# Designing a minibinder for holo-[acyl-carrier-protein] synthase

The target is holo-[acyl-carrier-protein] synthase from Mycoplasmatota.

Target sequence: MDDTIKRVFYRQSKSSRRKHMNGLGVDIVRISRFGNLILESKKYRKILSDPETEIFERLTKPERRMEFLAGRFAAKEAIFKALSKTGENFTFPEISVLGDATGALEVTFARETKLRVLVSISHSEENAVAVAVLN

Starting binder sequence: MSDEEELLQAFIEVAKKNSGLFSKNEALLEAALRALKKQLKQMGVSDEDIEKIAEYFKKEAKQ

Co-folded model of the target and the binder:
Amino acid sequence: MDDTIKRVFYRQSKSSRRKHMNGLGVDIVRISRFGNLILESKKYRKILSDPETEIFERLTKPERRMEFLAGRFAAKEAIFKALSKTGENFTFPEISVLGDATGALEVTFARETKLRVLVSISHSEENAVAVAVLN
Amino acid sequence: MSDEEELLQAFIEVAKKNSGLFSKNEALLEAALRALKKQLKQMGVSDEDIEKIAEYFKKEAKQ
């Protein structure tokens, strides 16, 4: 009997003030999709912000470049979905997903906004997975 | 529905829209589990509850 998960969500609903996510997105992309883009600055700059491009261009191994590009693409697709009801329309280069001092991902936007988005990225050898939550 | 439950359901929806995706690709299932767990941690869920949610997703994703 799967009462365990029901008890988990019951505790979550009671243990703290109830918060409601204001937006949510999940995306999965194949890493190999980006193999033809990793050497073409005109193309990958359509995905990456300037700070992300600085990091990307220091990566030397093709598989790391594909993985980085796929991860950021999946993250920005997820962010776009999470922001779908806000009326905001940020292009992919206007969104930066960068590690902070602890290694956690921080989302910033090129234009001033009060939006606060949490993002998580993970990879297998073949795919990147991202989730975004608008607070 | 709690925020955590909504997040879990979003991951389950991805699994169901892509029939067999996770059952045929254990590495991808593990990547999705890592992303889910990271997000739950950022939302303040205890490690114990994170593992319970992750096990539930794993069972659902393989159906």
């Amino acid at each position: 009997m799967d009462d365990t998960i029901k008890r988990v969500f019951y505790r979550q609903s009671k243990s703290s003030r109830r918060k409601h996510m204001n937006g949510l997105g999940v995306d999965i992309v194949r890493i190999s999709r980006f193999g033809n883009l990793i050497l073409e600055s005109k193309k990958y700059r359509k995905i990456l912000s300037d700070p992300e491009t600085e990091i990307f261009e220091r990566l030397t191994k093709p598989e790391r470049r594909m993985e980085f590009l796929a991860g950021r693409f999946a993250a920005k697709e997820a962010i776009f979905k999470a922001l779908s009801k806000t009326g905001e329309n940020f292009t992919f280069p206007e969104i930066s997903v960068l590690g902070d001092a602890t290694g956690a991902l921080e989302v910033t936007f090129a234009r001033e906004t009060k939006l606060r988005v949490l993002v998580s990225i993970s990879h297998s050898e073949e795919n990147a997975v991202a989730v975004a939550v608008l607070n | 529905m709690s925020d955590e439950e909504e997040l879990l359901q979003a991951f389950i929806e991805v699994a169901k829209k892509n029939s067999g995706l996770f059952s045929k690709n254990e590495a991808l299932l593990e990547a999705a589990l890592r992303a889910l767990k990271k997000q739950l941690k950022q939302m303040g869920v205890s490690d114990e509850d994170i593992e319970k949610i992750a096990e539930y997703f794993k069972k659902e994703a393989k159906q």

Every structure here, and every verdict on whether a change strengthens, weakens or maintains binding, is computed rather than measured.

## 1. What does A35G+Q39Y+Y56V do to the starting design?

This candidate is predicted to be strongly deleterious. Originally, the binder's Q39 in helix 2 hydrogen-bonds to target S120, A35 sits near the same strand, and Y56 in helix 3 rests on target I5. Afterward, the binder cannot be placed reliably. Glycine may loosen the helix, but no replacement can be blamed individually. The starting sequence remains the working design, the base for the next candidate.

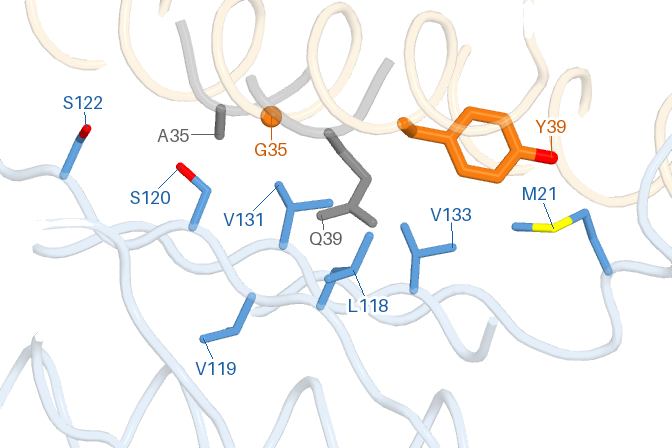
Q39Y and A35G near target S120, S122, V131 and V133, with old side chains gray, new ones orange and target residues blue. Throughout, dashed lines are the polar contacts of just the one model drawn; a bond that most other predictions lack is treated as absent in the text.

## 2. How does L7M+F11Y+K38Y fare?

The prediction is strongly deleterious, and the binding geometry becomes uncertain. Binder F11 in helix 1 normally lies against target V26 and V131, where tyrosine's hydroxyl might be costly to bury. Replacing L7, near target L24, or K38, against target S120, could matter too.

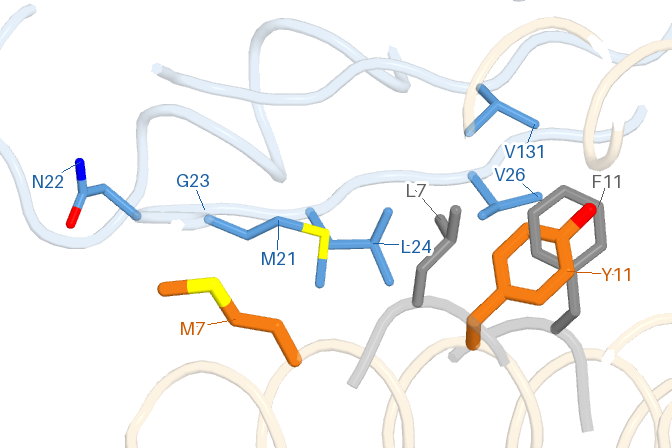
F11Y and L7M beside target M21, L24, V26 and V131.

## 3. What comes of E6K+L7I+K52A?

Together they are predicted to be strongly beneficial, and all three enter the working design. In helix 1, binder L7 only grazes the target, whereas I7 settles against target M21, L24 and V133. K6 keeps the contact E6 makes with target M21. In helix 3, K52A gives up packing against target T4 and V8 but removes a positive charge near target R11. A better hydrophobic fit and less repulsion are both plausible contributors.

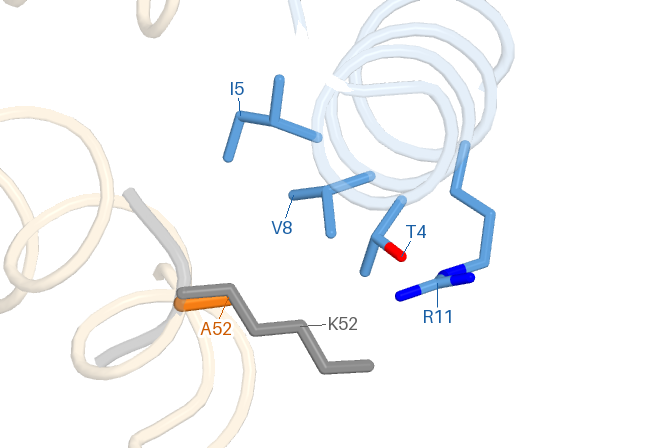
K52A with target T4, I5, V8 and R11.

## 4. What happens with E4M+F22A+A35L?

This set is predicted to be strongly deleterious. Binder M4 retains contact with target F9 and Q12, but trimming loop residue F22 loses target I28. L35 reaches more of the target's strands than alanine does, while binder K38 and Q39 lose hydrogen bonds to target I121 and S120. The leucine may wedge helix 2 away from the strand.

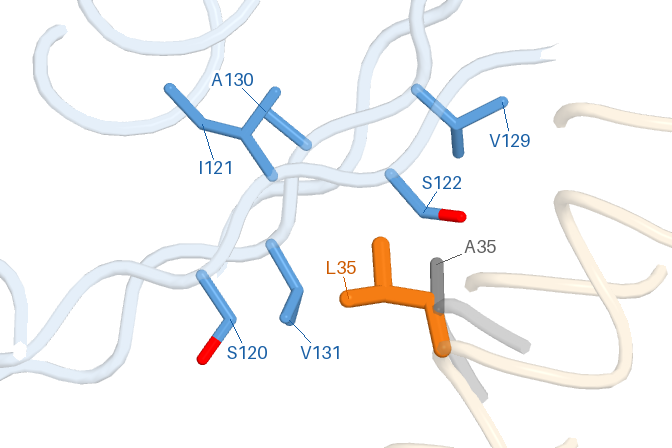
A35L among target S120 to S122 and V129 to V131.

## 5. Does E4D alone make a difference?

Yes, it is predicted to be strongly deleterious. Binder E4 in helix 1 lies against target F9 and Q12, and with aspartate no dependable complex emerges. Since the charge is unchanged, the likely cause is aspartate's shorter reach or its weaker preference for helices.

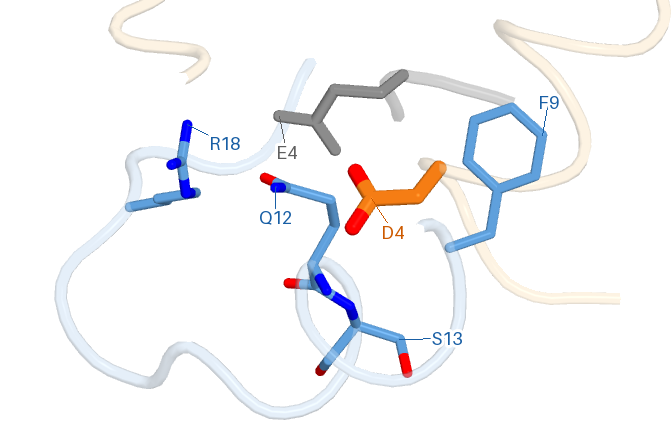
E4D overlaid on the working design's pose, near target F9, Q12, S13 and R18.

## 6. What is the effect of F22Y+N25L+A31R?

A strongly deleterious effect is predicted, with no clear docking position. The binder's loop residues F22 and N25 start near target I28 and E126, respectively. A31 in helix 2 is close enough for its backbone to hydrogen-bond to target S122, so arginine may not fit there.

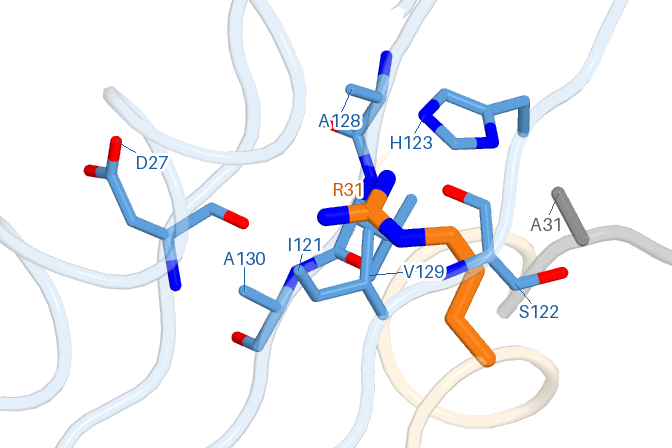
A31R overlaid on the working design's pose, with target I121, S122, H123 and V129.

## 7. Where does D3G+K6M+R34G lead?

It leads to a candidate predicted to be strongly deleterious. Binder D3 hydrogen-bonds to the backbone of target M21, which K6 also touches, while R34 bonds to target S122 and the H123 backbone. The new interface is unresolved, but the glycines remove both bonding side chains and may destabilize their helices.

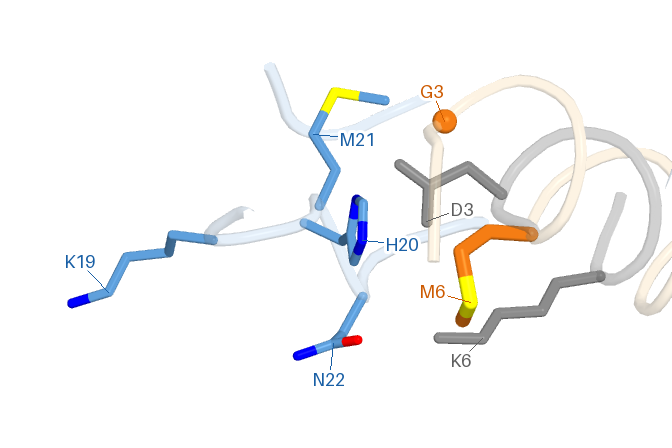
D3G and K6M beside target K19, H20, M21 and N22.

## 8. How about Q9L+A31S+A52Y?

These replacements are predicted to be strongly deleterious, leaving no trustworthy bound structure. Binder Q9 and A52 initially just brush the target's N-terminal region, while A31 fits against target S122 to S124. Even serine might crowd that spot, although its effect is not isolated.

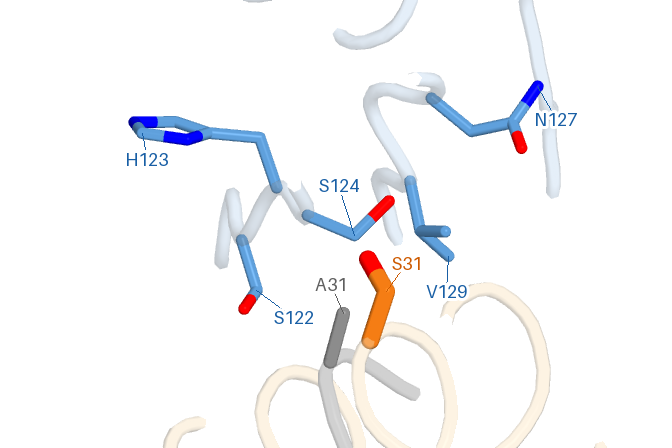
A31S with target S122, H123, S124, N127 and V129.

## 9. What does Q9R+F22Y+L28M change?

The combination is predicted to be strongly deleterious. Beforehand, binder Q9 skims target M1, F22 meets target I28, and L28 in helix 2 meets target N127. The candidate has no settled placement, and the old contacts do not explain why.

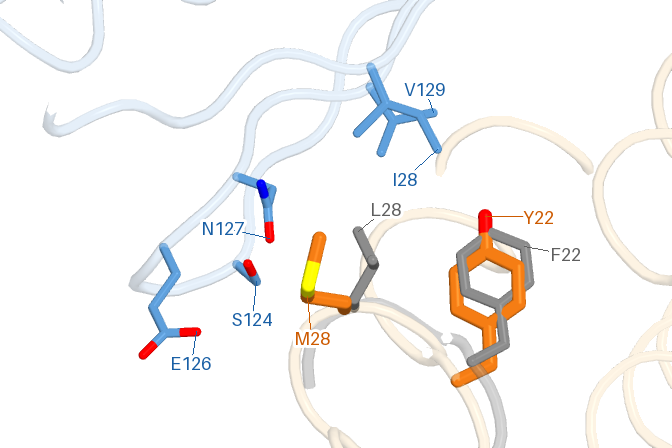
L28M and F22Y overlaid on the working design's pose, near target I28, E126 and N127.

## 10. What does Q39M do by itself?

It is predicted to be beneficial, and M39 joins the working design. The binder's glutamine hydrogen-bonds to target S120 and touches target V131 and V133. Methionine gives up that bonding, keeps both valines and extends across target L118, V119 and S120. A flexible, nonpolar side chain seems to suit this largely hydrophobic patch. Target S120 also changes partners, losing its hydrogen bond to binder Q42 and gaining one to the backbone of binder A35.

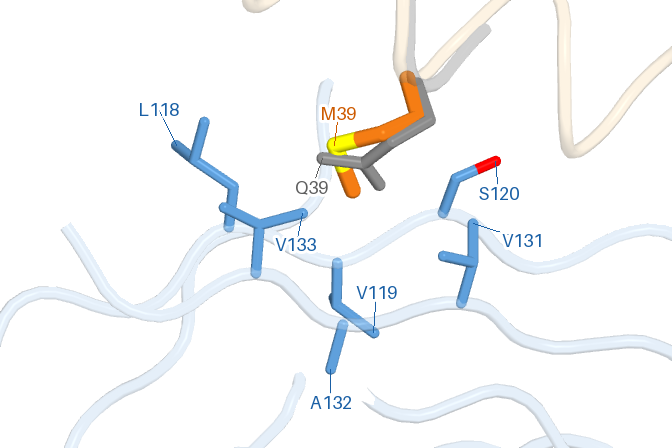
Q39M against target L118 to S120 and V131 to V133.

## 11. How does E5L+L8I+K58E compare?

This trio is predicted to be beneficial and is carried forward. Binder position 5 in helix 1 touches target F9 before and after, and leucine may suit the aromatic ring better than glutamate. I8 has less contact with that ring than L8, and position 58 in helix 3 has no lasting target partner either way.

Elsewhere, binder S2, A10 and F11 gain contacts with target F9, V26 and V129, respectively, while binder F22, A35 and I53 lose some packing. The benefit cannot be assigned to one replacement.

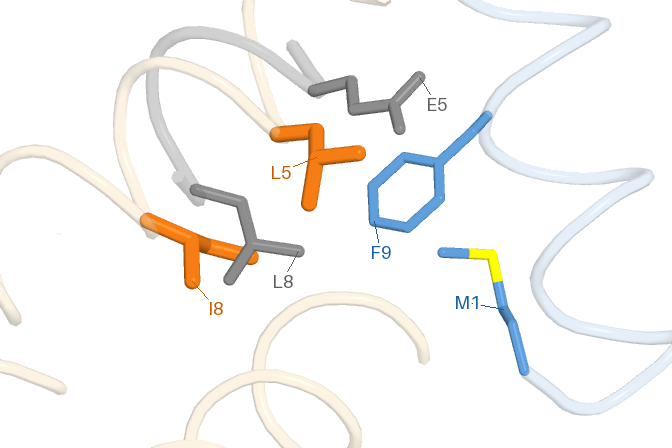
E5L and L8I near target M1 and F9.

## 12. What follows from E4K+R34D+A35M?

The result is predicted to be strongly deleterious, with no convincing binding arrangement. Charge reverses at binder E4, beside target F9 and Q12, and at R34, where aspartate probably cannot reach target S122 and H123. Methionine may also crowd the hydrogen bond between binder A35's backbone and target S120.

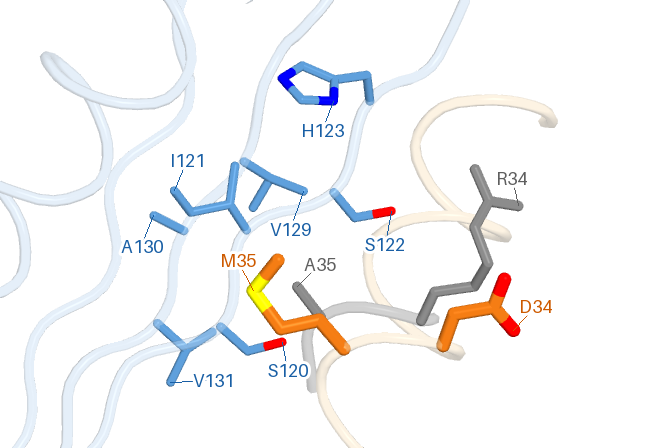
A35M and R34D with target S120 to H123 and V129 to V131.

## 13. How does the binder respond to V14L+F22K+A31D?

The change is predicted to be strongly deleterious. In the working design, V14 in helix 1 covers target V26 to I28, F22 grazes target I28, and A31 sits against target H123. The new contacts cannot be established, but extra bulk at position 14 or a partly buried charge at 31 could be responsible.

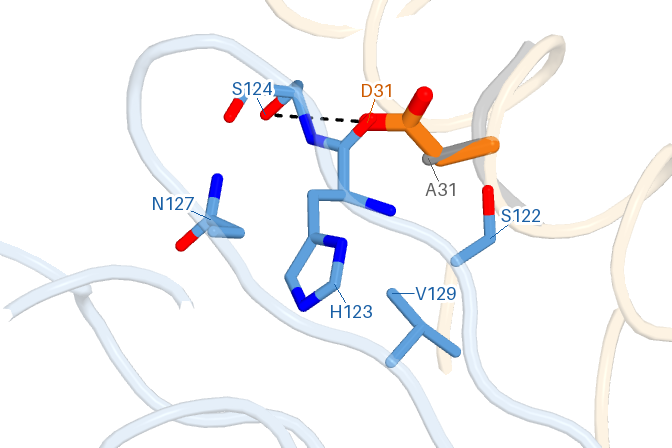
A31D beside target S122, H123, S124, N127 and V129.

## 14. What does I8F+A10L+R34Q bring?

It is predicted to be strongly deleterious. In binder helix 1, F8 engages target F9 more fully than I8, and L10 adds target G25 to its contacts with L24 and V26. However, Q34 loses arginine's hydrogen bonds to target S122 and H123, and binder F11 and V14 lose some packing. The local gains apparently fail to cover those losses.

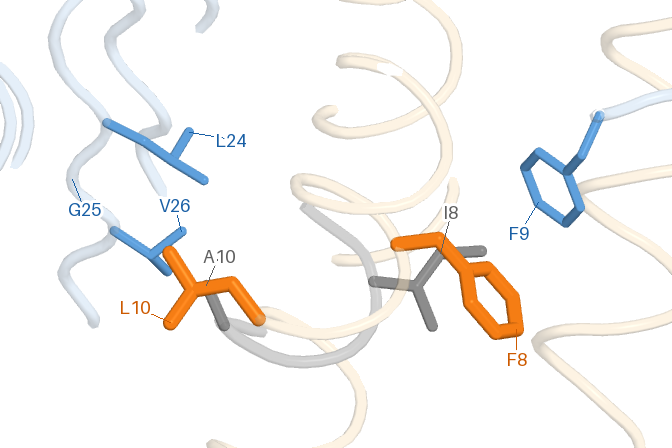
A10L and I8F with target F9, L24, G25 and V26.

## 15. Does I8T matter on its own?

It does, being predicted to be deleterious. Both side chains only skim target F9, yet binder A10, F11 and V14 lose contact with target V26, V129 and D27, respectively, while F22 regains target I28. The smaller, more polar threonine may alter how helix 1 sits.

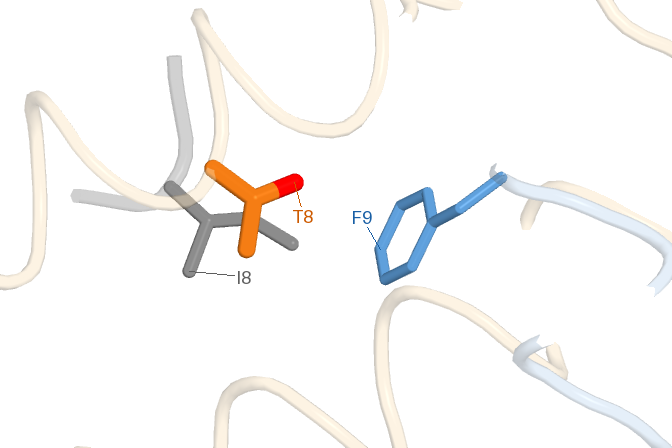
I8T beside target F9.

## 16. What about L33I?

This replacement is predicted to be neutral, and the working design keeps L33. Neither side chain at this helix 2 position has a persistent target contact, which may explain why a similar hydrophobic residue is tolerated.

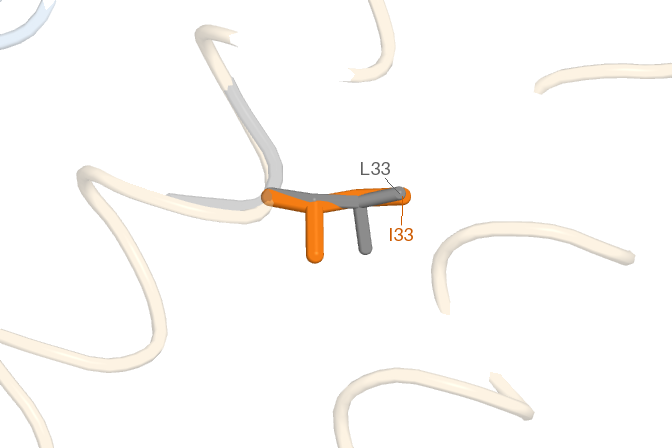
L33I, with no target residue close enough to be drawn.

## 17. How does E4A+I7V+S19R turn out?

The prediction is deleterious. Binder A4 loses target Q12 and scarcely reaches F9, while V7 only brushes target M21 and L24, where I7 fits closely. Farther along helix 1, R19 loses serine's faint contact with target I28 and N127. Shortening the side chains at positions 4 and 7 plausibly leaves the interface underfilled.

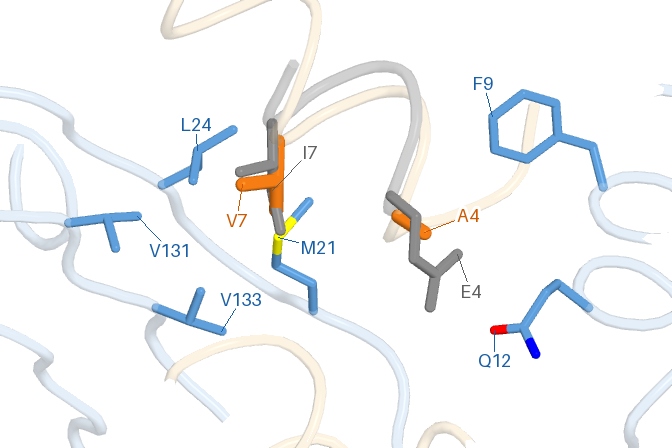
I7V and E4A near target F9, Q12, M21 and L24.

## 18. What results from S2L+D3H+N25Y?

This candidate is predicted to be strongly deleterious. Binder position 2 still touches target F9, but position 3 shifts its hydrogen bond from the backbone of target M21 to that of K19. Loop residue 25 loses its light contact with target E126 and N127. Binder E4, A10 and V14 also shed contacts, suggesting that helix 1 is displaced.

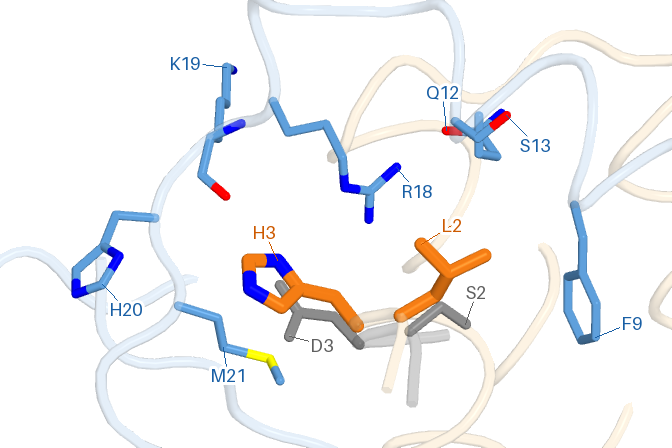
D3H and S2L with target F9, K19, H20 and M21.

## 19. What is the outcome of L5E+A27G+M39Q?

A strongly deleterious outcome is predicted, and the binder's position becomes uncertain. L5, against target F9, and M39, spread over the target's strands, revert to their polar starting residues. A27, near target S124, becomes a glycine that may weaken helix 2. Any of these could contribute.

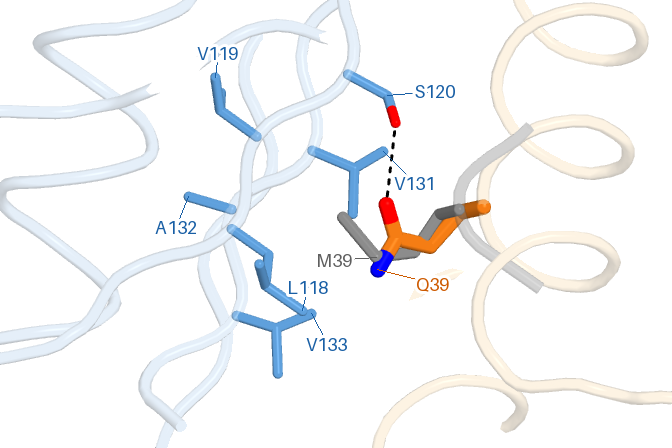
M39Q beside target L118 to S120 and V131 to V133.

## What does this target want from a binder?

The best design overall is candidate 11, carrying E5L+E6K+L7I+L8I+Q39M+K52A+K58E. Relative to the start, these replacements are together predicted to be strongly beneficial, and the modelled interface is confident.

Final sequence: MSDELKIIQAFIEVAKKNSGLFSKNEALLEAALRALKKMLKQMGVSDEDIEAIAEYFEKEAKQ

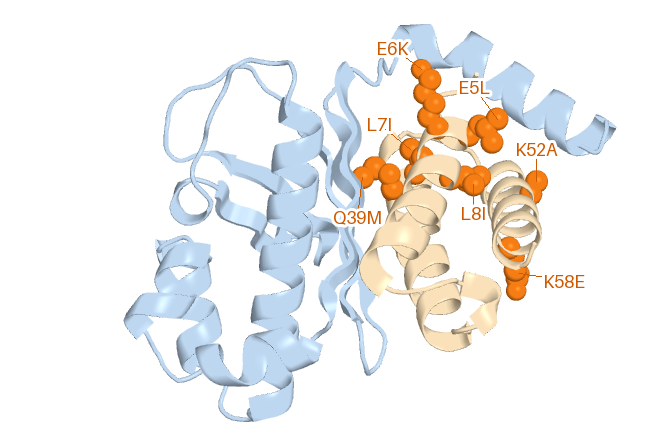
The final complex, with the target pale blue, the binder pale orange and side chains that differ from the start as orange spheres.

The predictions favor a fitted hydrophobic surface over the target's strands. Binder I7, A10, F11 and V14 cover target M21, L24, V26, I28, V129 and V131, while M39 spans the patch around target L118 and V133. Methionine at 39 is the only replacement whose predicted benefit is isolated.

Along target V119 to H123, the favored binder keeps small residues at 31 and 35, whose backbones form hydrogen bonds, and long polar side chains at R34, K38 and Q42, which reach the target's backbone. Binder D3 similarly holds the backbone of target M21.

At the target's N-terminal helix, the predictions favor surrounding F9 with binder E4 and the hydrophobic L5, I53 and Y56. Glutamate is preferred to aspartate at binder position 4, and isoleucine to threonine at 8. Target R11 forms a salt bridge with binder D49, and leaving nearby binder position 52 without a positive charge may help.

The predictions argue against enlarging binder positions 31 and 35, replacing R34, shortening I7 or putting glycine into the helices, although these cautions all come from combined replacements.